The target is a lipocalin-like domain-containing protein from Bacteroidota.

Target sequence: METKKNGYSAVMGGILAVWLMACSSGASVEGEWIEPVPGMEHLTQGISLQPDGKASSIHMATLQYESWKQEGDNLILTGKSIGNHQTLAFSDTLVIEKVTSDSLVLKRGSLRLKYAKRK

Starting antibody Fv, numbered sequentially along each chain: VH: EVQLLESGGGLVQPGGSLRLSCAASGFTFERNPMSWVRQAPGKGLEWVSAINEVGNFAYYADSVKGRFTISRDNSKNTLYLQMNSLRDEDTAVYYCAKQINYNNNVFFSDWGQGTLVTVSS VL: DIQMTQSPSSLSASVGDRVTITCQASQDISNALNWYQQRPGKAPKLLIFEADSLQTGVPSRFSGSGSGTDFTFTISSLQPEDIATYYCQQGLGGSWTFGQGTKLEIK

The predicted pose of the binder on its target:
């Protein structure tokens, strides 16, 4: 029987340390996350990750997020890609490299996507 | 500094094929969607094709759909346009353009100098 | 597709003049309207996006206004280097169509 407690910095060894490491984060991916628009850095864009798995896009014309879920270190985003009379469903799996109260770093392969929390 | 350098234009007979290339530098190429825009001699600008950042979604004007294929190689920072079944009306300068998708608007922030395609009968 | 109609097709003006070019969309495009300058023999250059936002490095004598279907591009005091063809372009949908262009010459 495991008793979950807040505030433990490190789970002592001996049992399921790998599993507990995946479960013990103080920071949630929920929030409004923004980055500079690539190639137009005075503008911002981003992703809103809402409670209950809803998502939306911030200032992105053709990539419209609709939902998210987290499976371990994977952030799975789904939505629609819209352009020139076409609407295409997509699912994108990104690796969560870092999440804090004010920072989110996602990876797609070798590419790092660095977001700051809006507000 | 953003630079876009087109190549591969030339003279071709109707029904022929050409492949255009656009070498990109001065920005993180894989973070931007890209487009081809053309201009027939003495005429206005016509959007031709676009491709998303990853390269898995491509969009075409009706006038080229089924004949042209846009692609990109993000490891080489290069955009391509394969043009098949060329027609006289495809004669134009072809521009590589860096695309910005922002809010509800699509616009072209940087352009190459273009490469001329001439389809002669 | 959304059709874009520019007026006039060409014009001549003197250095220092205020120049106005209009662009009309065949349907409501909100503020999804962009303006480009193309000098003779050169590639197009973005001047204005979202109807009225000036691109970085573009001189302040250039401006834009409008929403919906009717848009205006203005050069407040024409300079010799402004000789070019100017294009509007809708960015909302369809094939992201351009206007036919307005050729501007100095008297």
């Amino acid at each position: 029987m495991e008793t979950k407690k807040n505030g433990y910095s490190a789970v002592m060894g001996g049992i399921l340390a790998v599993w507990l490491m995946a479960c013990s984060s103080g920071a949630s991916v929920e929030g409004e996350w923004i980055e500079p628009v690539p190639g137009m850095e005075h503008l911002t864009q981003g992703i809103s990750l809402q409670p209950d798995g809803k998502a939306s896009s911030i200032h992105m014309a053709t990539l419209q997020y609709e939902s998210w879920k987290q499976e371990g270190d994977n952030l799975i985003l789904t939505g629609k890609s819209i352009g020139n009379h076409q609407t295409l469903a997509f699912s994108d799996t990104l690796v969560i490299e870092k999440v804090t109260s004010d920072s989110l770093v996602l990876k797609r392969g070798s590419l790092r996507l660095k977001y700051a929390k809006r507000k | 500094e953003v630079q876009l350098l087109e190549s591969g234009g030339g003279l071709v007979q109707p029904g022929g094929s050409l492949r255009l290339s656009c070498a990109a530098s001065g920005f993180t190429f894989e973070r931007n969607p890209m487009s081809w825009v053309r201009q027939a001699p003495g005429k206005g600008l016509e959007w031709v094709s676009a491709i998303n950042e990853v390269g898995n979604f491509a969009y075409y004007a009706d006038s080229v759909k089924g004949r042209f294929t846009i692609s990109r190689d993000n490891s080489k920072n290069t955009l391509y346009l394969q043009m098949n079944s060329l027609r006289d009306e495809d004669t134009a300068v072809y521009y590589c353009a860096k695309q910005i998708n922002y809010n509800n608007n699509v616009f072209f922030s940087d352009w190459g100098q273009g490469t001329l395609v001439t389809v002669s009968s | 597709d959304i059709q874009m109609t520019q007026s006039p097709s060409s014009l001549s003006a003197s250095v220092g003049d205020r120049v106005t070019i209009t662009c009309q969309a065949s349907q409501d495009i909100s503020n999804a309207l962009n303006w480009y300058q193309q000098r003779p023999g050169k590639a197009p250059k973005l001047l204005i996006f979202e109807a009225d936002s000036l691109q970085t490095g573009v001189p302040s004598r250039f401006s834009g206004s409008g929403s919906g279907t009717d848009f205006t591009f203005t050069i407040s005091s024409l300079q010799p280097e402004d000789i070019a063809t100017y294009y509007c372009q809708q960015g909302l949908g369809g094939s992201w169509t351009f206007g036919q262009g307005t050729k501007l010459e100095i008297k």

All structures and binding outcomes here were computed, and none was measured in the lab.

## Mutant 1: heavy Phe57Ile and Tyr59Glu

Heavy Phe57 lay against target Ser81, Leu88 and Phe90, while Tyr59 hydrogen-bonded to Ser81 and covered Gly83, Asn84 and Gln86. Replacing both was predicted to impair binding, so the starting design remained the baseline. Ile57 reached only Leu88, and Glu59 only Gly83 and Asn84. Removing two aromatic rings probably left this strand surface poorly covered, though either mutation could have been responsible.

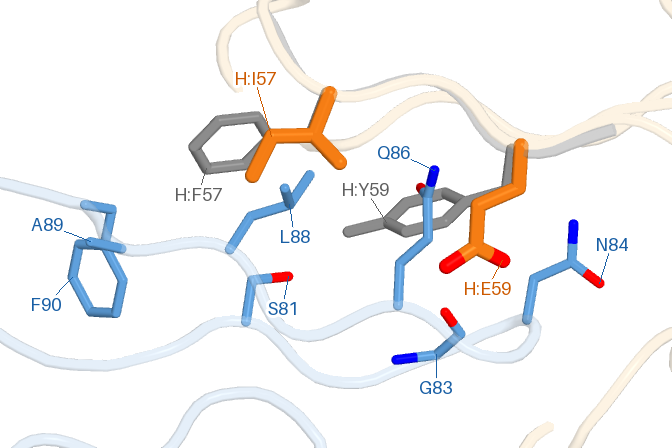
Heavy Phe57Ile and Tyr59Glu near target Ser81, Asn84, Leu88 and Phe90, with old side chains gray, new ones orange and target residues blue. Dashes in these pictures mark polar contacts in a single prediction; some don't hold up in repeat predictions, and the text doesn't count them.

## Mutant 2: light Gly94Leu

Light Gly94, in CDR-L3, only grazed target Asn84 and His85. With leucine there, predicted binding was essentially unchanged, and glycine stayed. Leu94 hydrogen-bonded to both residues, but backbone to backbone, so its side chain may have added little.

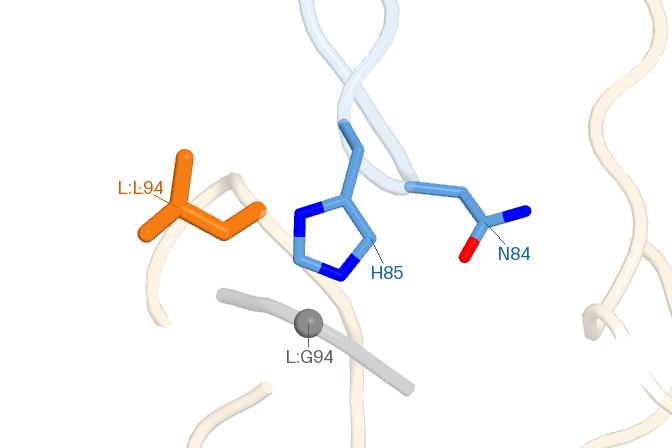
Light Gly94Leu beside target Asn84 and His85.

## Mutant 3: heavy Tyr59Gly and light Phe49Lys

Heavy Tyr59 spanned target Ser81, Gly83, Asn84 and Gln86, and the light framework residue Phe49 rested on target Met40 and Leu43. This mutant came out far behind in the prediction and was dropped. It had no reliable modelled pose. Glycine removes a side chain entirely and lysine brings charge to a greasy patch, so either could plausibly have done the damage.

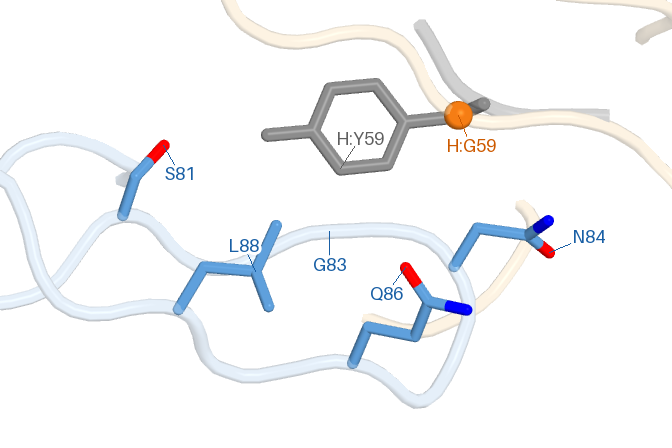
Heavy Tyr59Gly with target Ser81, Gly83, Asn84, Gln86 and Leu88.

## Mutant 4: light Thr56Leu and Ser95Arg

Light Thr56 brushed target His42, and the backbone of light Ser95 hydrogen-bonded to target Asn84. The pair ranked level with the baseline and was not kept. Leu56 settled against His42, while Arg95 lost the hydrogen bond and merely skimmed Asn84 and His85. A gain and a loss may have cancelled, or neither contact mattered much.

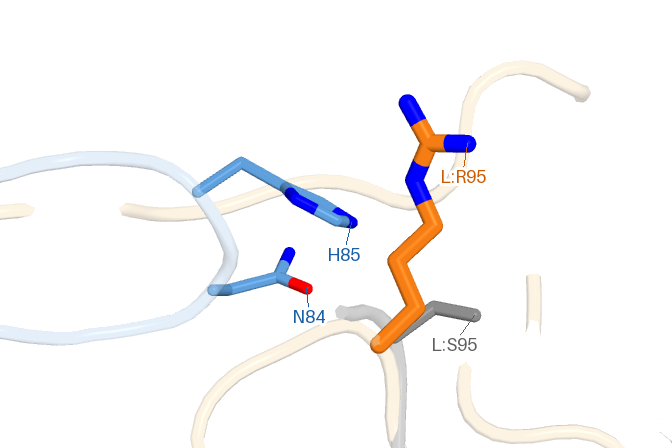
Light Ser95Arg next to target Asn84 and His85.

## Mutant 5: heavy Tyr102Val and light Gly94Asn

Heavy Tyr102, in CDR-H3, nestled among target Val37, Leu43 and His59, whereas light Gly94 hardly reached Asn84 and His85. Predicted binding was weaker, and the baseline stood. The complex could not be modelled with confidence. Valine may be too short to fill the ring's place, but the asparagine could also have contributed.

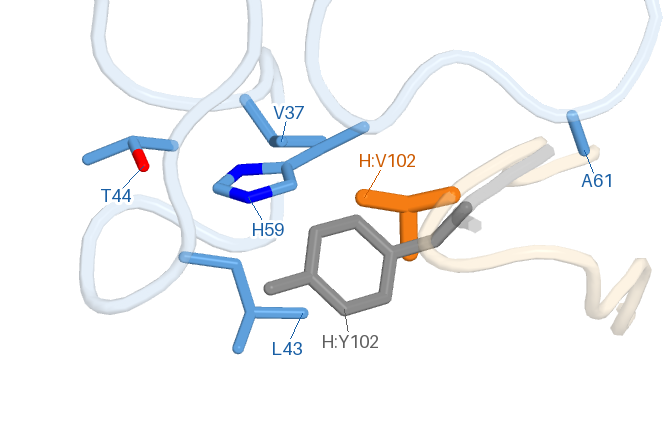
Heavy Tyr102Val among target Val37, Leu43 and His59.

## Mutant 6: heavy Asn52Leu

Heavy Asn52, in CDR-H2, had no consistent contact with the target. Leucine was predicted to improve binding, and this mutant became the baseline. Leu52 met target Leu63, and nearby heavy Val54 gained contacts with Leu63 and Asp92. Exchanging a polar amide for a hydrocarbon side chain probably let the loop bury an unused hydrophobic spot.

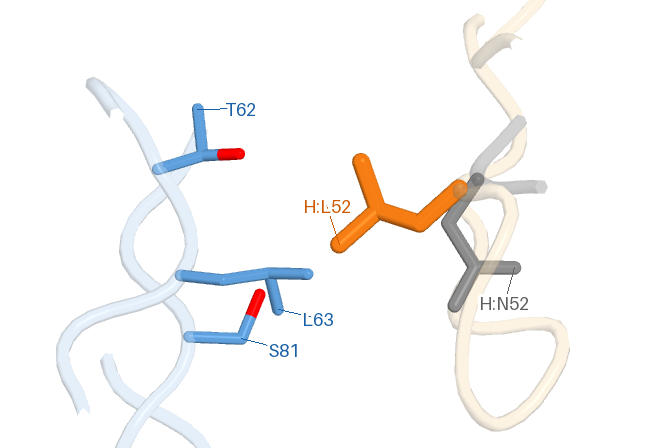
Heavy Asn52Leu near target Thr62, Leu63 and Ser81.

## Mutant 7: heavy Phe57Tyr and Tyr102Phe

These mutations added a hydroxyl to heavy Phe57, which touched target Ser81, Leu88 and Phe90, and removed one from heavy Tyr102, which touched Val37, Leu43 and His59. The mutant ranked worse and was set aside. Phe102 kept the same partners. Tyr57 left Ser81 and hydrogen-bonded to the backbone of target Ser91, while heavy Leu52 and Val54 both lost Leu63. The new bond may have drawn CDR-H2 away from that leucine, although a cost at position 102 cannot be excluded.

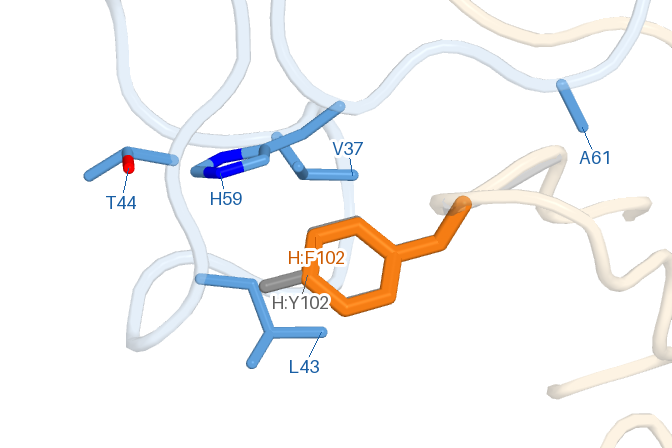
Heavy Tyr102Phe with target Val37, Leu43 and His59.

## Mutant 8: heavy Asn32Ile

Heavy Asn32, in CDR-H1, leaned on target Pro38 and hydrogen-bonded to its backbone. Isoleucine made no real difference to predicted binding and was not adopted. Ile32 still touched Pro38, and heavy Lys98 gained contact with target Gly39. The hydrogen bond therefore seemed dispensable, at least when nonpolar contact took its place.

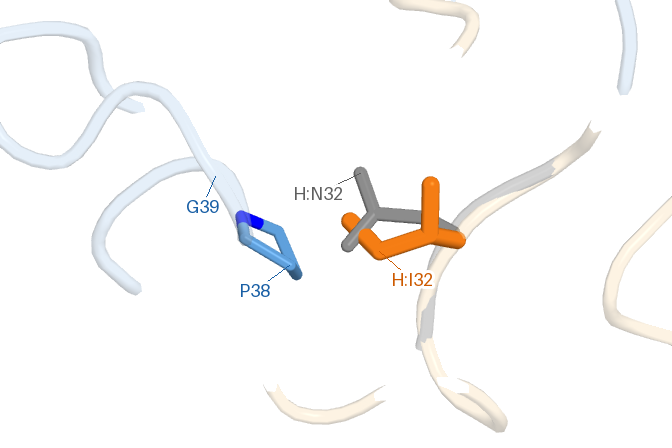
Heavy Asn32Ile beside target Pro38 and Gly39.

## Mutant 9: heavy Val54Ile and Lys98Arg

Heavy Val54 now contacted target Leu63, Phe90 and Asp92, and heavy Lys98, in CDR-H3, hydrogen-bonded to the backbone of target Gly39. The double mutant came out ahead in the prediction, and both mutations joined Leu52 in the baseline. Ile54 sat against Leu63 and Phe90. Arg98 made only glancing contact with Gly39, which heavy Ile100 now covered. A larger hydrophobic residue at 54 or a resettled CDR-H3 could each explain the gain.

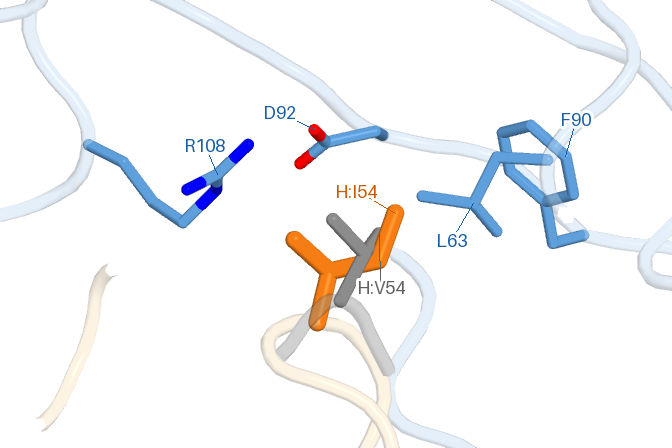
Heavy Val54Ile near target Leu63, Phe90, Asp92 and Arg108.

## Mutant 10: heavy Asn32Val and Tyr59Thr

Heavy Asn32 held target Pro38. Heavy Tyr59 hydrogen-bonded to target Ser81 and stretched across Ile82, Gly83, Asn84, Gln86 and Leu88. Changing both weakened predicted binding, leaving the baseline in place. Val32 kept Pro38 without the hydrogen bond, and Thr59 retained only Gly83 and Asn84. Light Ser95 lost its bond to Asn84, though heavy Arg98 gained one to Gly39. Since isoleucine had been tolerated at 32, the missing tyrosine was the likelier cause.

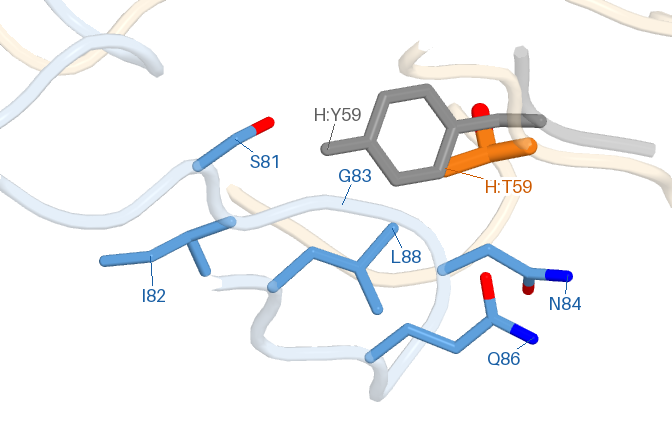
Heavy Tyr59Thr with target Ser81, Gly83, Asn84, Gln86 and Leu88.

## Mutant 11: heavy Ile54Leu and Gly55Asp

Heavy Ile54 rested on target Leu63 and Phe90, while its neighbor Gly55 had no regular partner. Predicted binding stayed about the same, and neither mutation was carried forward. Leu54 kept both contacts and added Asp92, Asp55 grazed Phe90 and Ser91, and heavy Phe57 picked up target Ala89. With the hydrophobic patch still covered, these extras apparently counted for little.

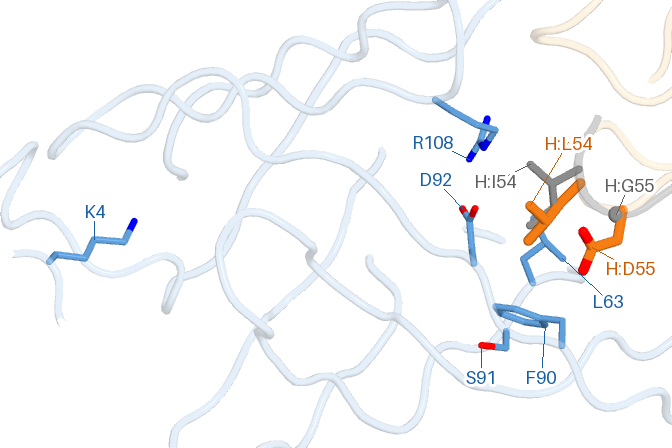
Heavy Ile54Leu and Gly55Asp near target Leu63, Phe90, Ser91 and Asp92.

## Mutant 12: heavy Leu52Asn and light Leu92Tyr

Heavy Leu52, which touched target Leu63, reverted to asparagine, and light Leu92, which had no lasting target contact, became tyrosine. The mutant fell behind in the prediction and was discarded. Neither new residue engaged the target steadily. Heavy Ile54 also lost Leu63, and Tyr59 lost Leu88. This mirrored mutant 6, suggesting that Leu52 helped seat its neighbors, though Tyr92 was never tested alone.

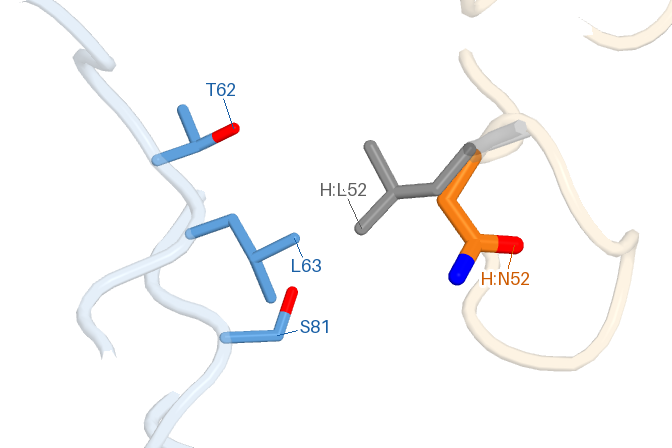
Heavy Leu52Asn near target Thr62, Leu63 and Ser81.

## Mutant 13: heavy Asn32Asp

This mutation swapped an amide for a carboxylate at heavy Asn32, the residue bonded to the backbone of target Pro38. Predicted binding was far weaker, so asparagine stayed. Asp32 scarcely reached Pro38, heavy Ile100 lost Gly39, and both heavy Tyr59 and light Ser95 lost Asn84. Aspartate cannot normally donate a hydrogen bond to a backbone carbonyl, but neither could the tolerated isoleucine. The likelier problem was negative charge beside a carbonyl oxygen and a nonpolar proline ring.

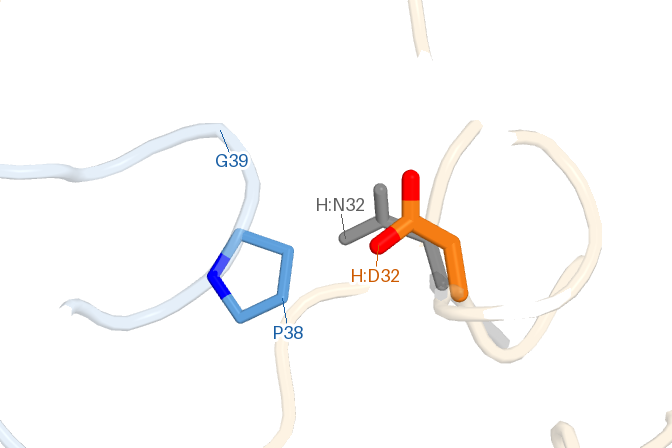
Heavy Asn32Asp beside target Pro38 and Gly39.

## Mutant 14: heavy Ile54Leu

Heavy Ile54, in contact with target Leu63 and Phe90, again became leucine, this time with Gly55 intact. It ranked worse, and isoleucine was retained. Leu54 left both partners for target Arg108. Because it had stayed on the patch in mutant 11, leucine's fit seemed to depend on its neighbor, with Asp55 perhaps favoring a loop shape that accommodated it.

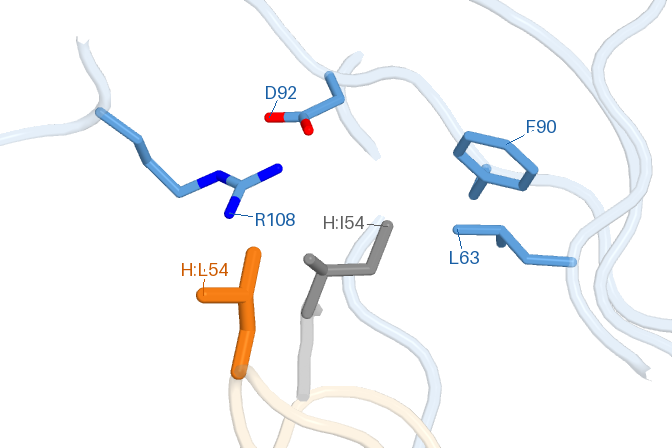
Heavy Ile54Leu among target Leu63, Phe90, Asp92 and Arg108.

## Mutant 15: heavy Phe57Ile and Asn105Ser

In this baseline, heavy Phe57 contacted only target Phe90, and heavy Asn105, in CDR-H3, just brushed target Ala61. Predicted binding was stronger, and both mutations entered the baseline. Ile57 touched Ser81 as well as Phe90, while Ser105 remained marginal at Ala61. Isoleucine may have fitted the remodelled CDR-H2 better, although serine could have helped indirectly. The same Phe57Ile had been part of mutant 1, whose setback may thus have come from Glu59 or from the different surroundings.

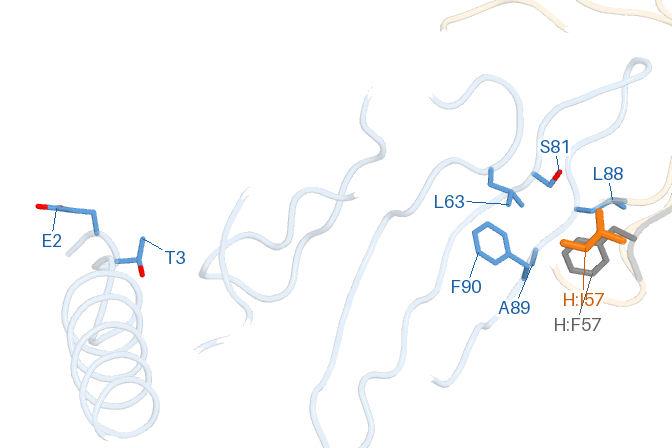
Heavy Phe57Ile near target Leu63, Ser81, Leu88 and Phe90.

## Mutant 16: heavy Asn32Tyr and Ile100Tyr

Heavy Asn32 held target Pro38, and heavy Ile100 covered target Gly39 and Met40. Tyrosine at both positions was predicted to impair binding, and the baseline was kept. Tyr32 touched Pro38 and hydrogen-bonded to the backbones of Pro38 and Gly39. Tyr100 also bonded to the Pro38 backbone and lay against Val37 and Met40. Heavy Ile54 gained target Arg108 and Tyr59 gained Ile82, while light Gln55 lost Met40. These mostly added contacts did not explain the result, though two large rings may have crowded the loop.

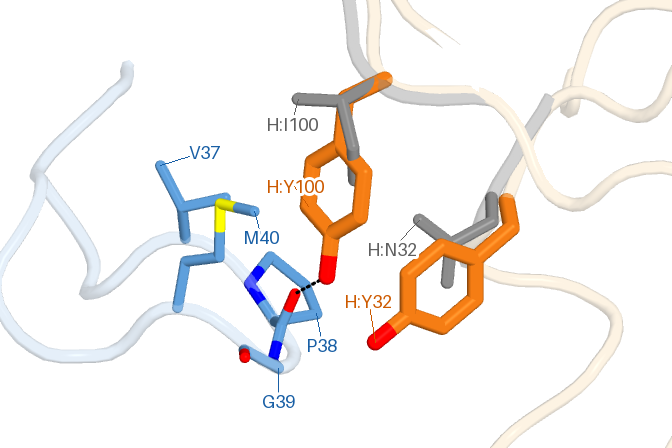
Heavy Asn32Tyr and Ile100Tyr around target Val37, Pro38, Gly39 and Met40.

## What the predictions favor

The best design was mutant 15, carrying heavy Asn52Leu, Val54Ile, Phe57Ile, Lys98Arg and Asn105Ser with an unchanged light chain. It ranked far better than the start and had a confidently predicted interface.

Final sequence: VH: EVQLLESGGGLVQPGGSLRLSCAASGFTFERNPMSWVRQAPGKGLEWVSAILEIGNIAYYADSVKGRFTISRDNSKNTLYLQMNSLRDEDTAVYYCARQINYNNSVFFSDWGQGTLVTVSS VL: DIQMTQSPSSLSASVGDRVTITCQASQDISNALNWYQQRPGKAPKLLIFEADSLQTGVPSRFSGSGSGTDFTFTISSLQPEDIATYYCQQGLGGSWTFGQGTKLEIK

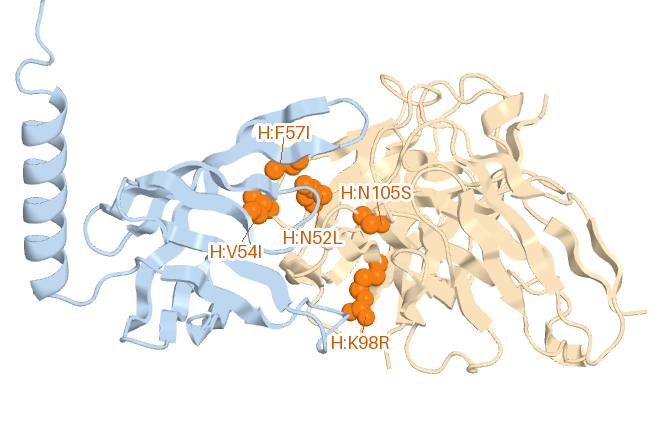
The final complex, with the target pale blue, the binder pale orange and side chains that differ from the start as orange spheres.

The predictions favored branched hydrophobic side chains over target Leu63 and Phe90, supplied by heavy Leu52, Ile54 and Ile57. Only Leu52 improved the ranking as a lone mutation. Shape mattered too, since isoleucine beat leucine at 54 when glycine followed it.

They also favored keeping heavy Tyr59 across target Ser81 to Leu88, and heavy Tyr102 among Val37, Leu43 and His59. Every mutant replacing either ranked lower, though each carried a second mutation. Target Met40 was enclosed by heavy Ile100 and Phe107 and light Phe49 and Gln55, a largely nonpolar setting. Beside target Pro38, heavy position 32 accepted neutral asparagine or isoleucine.

Other contacts persisted without being tested, including heavy Arg31's salt bridge to target Glu35 and the hydrogen bonds from heavy Asn101 and Asn103 to target His59, Ala61 and Thr62.

The predictions argued most clearly against aspartate at heavy 32, and more tentatively against shrinking the two tyrosines, putting charge at light 49 or placing large rings at both heavy 32 and 100. Extra hydrogen bonds were no guarantee of stronger predicted binding, and the gains came with mutants that kept the hydrophobic patches snugly covered.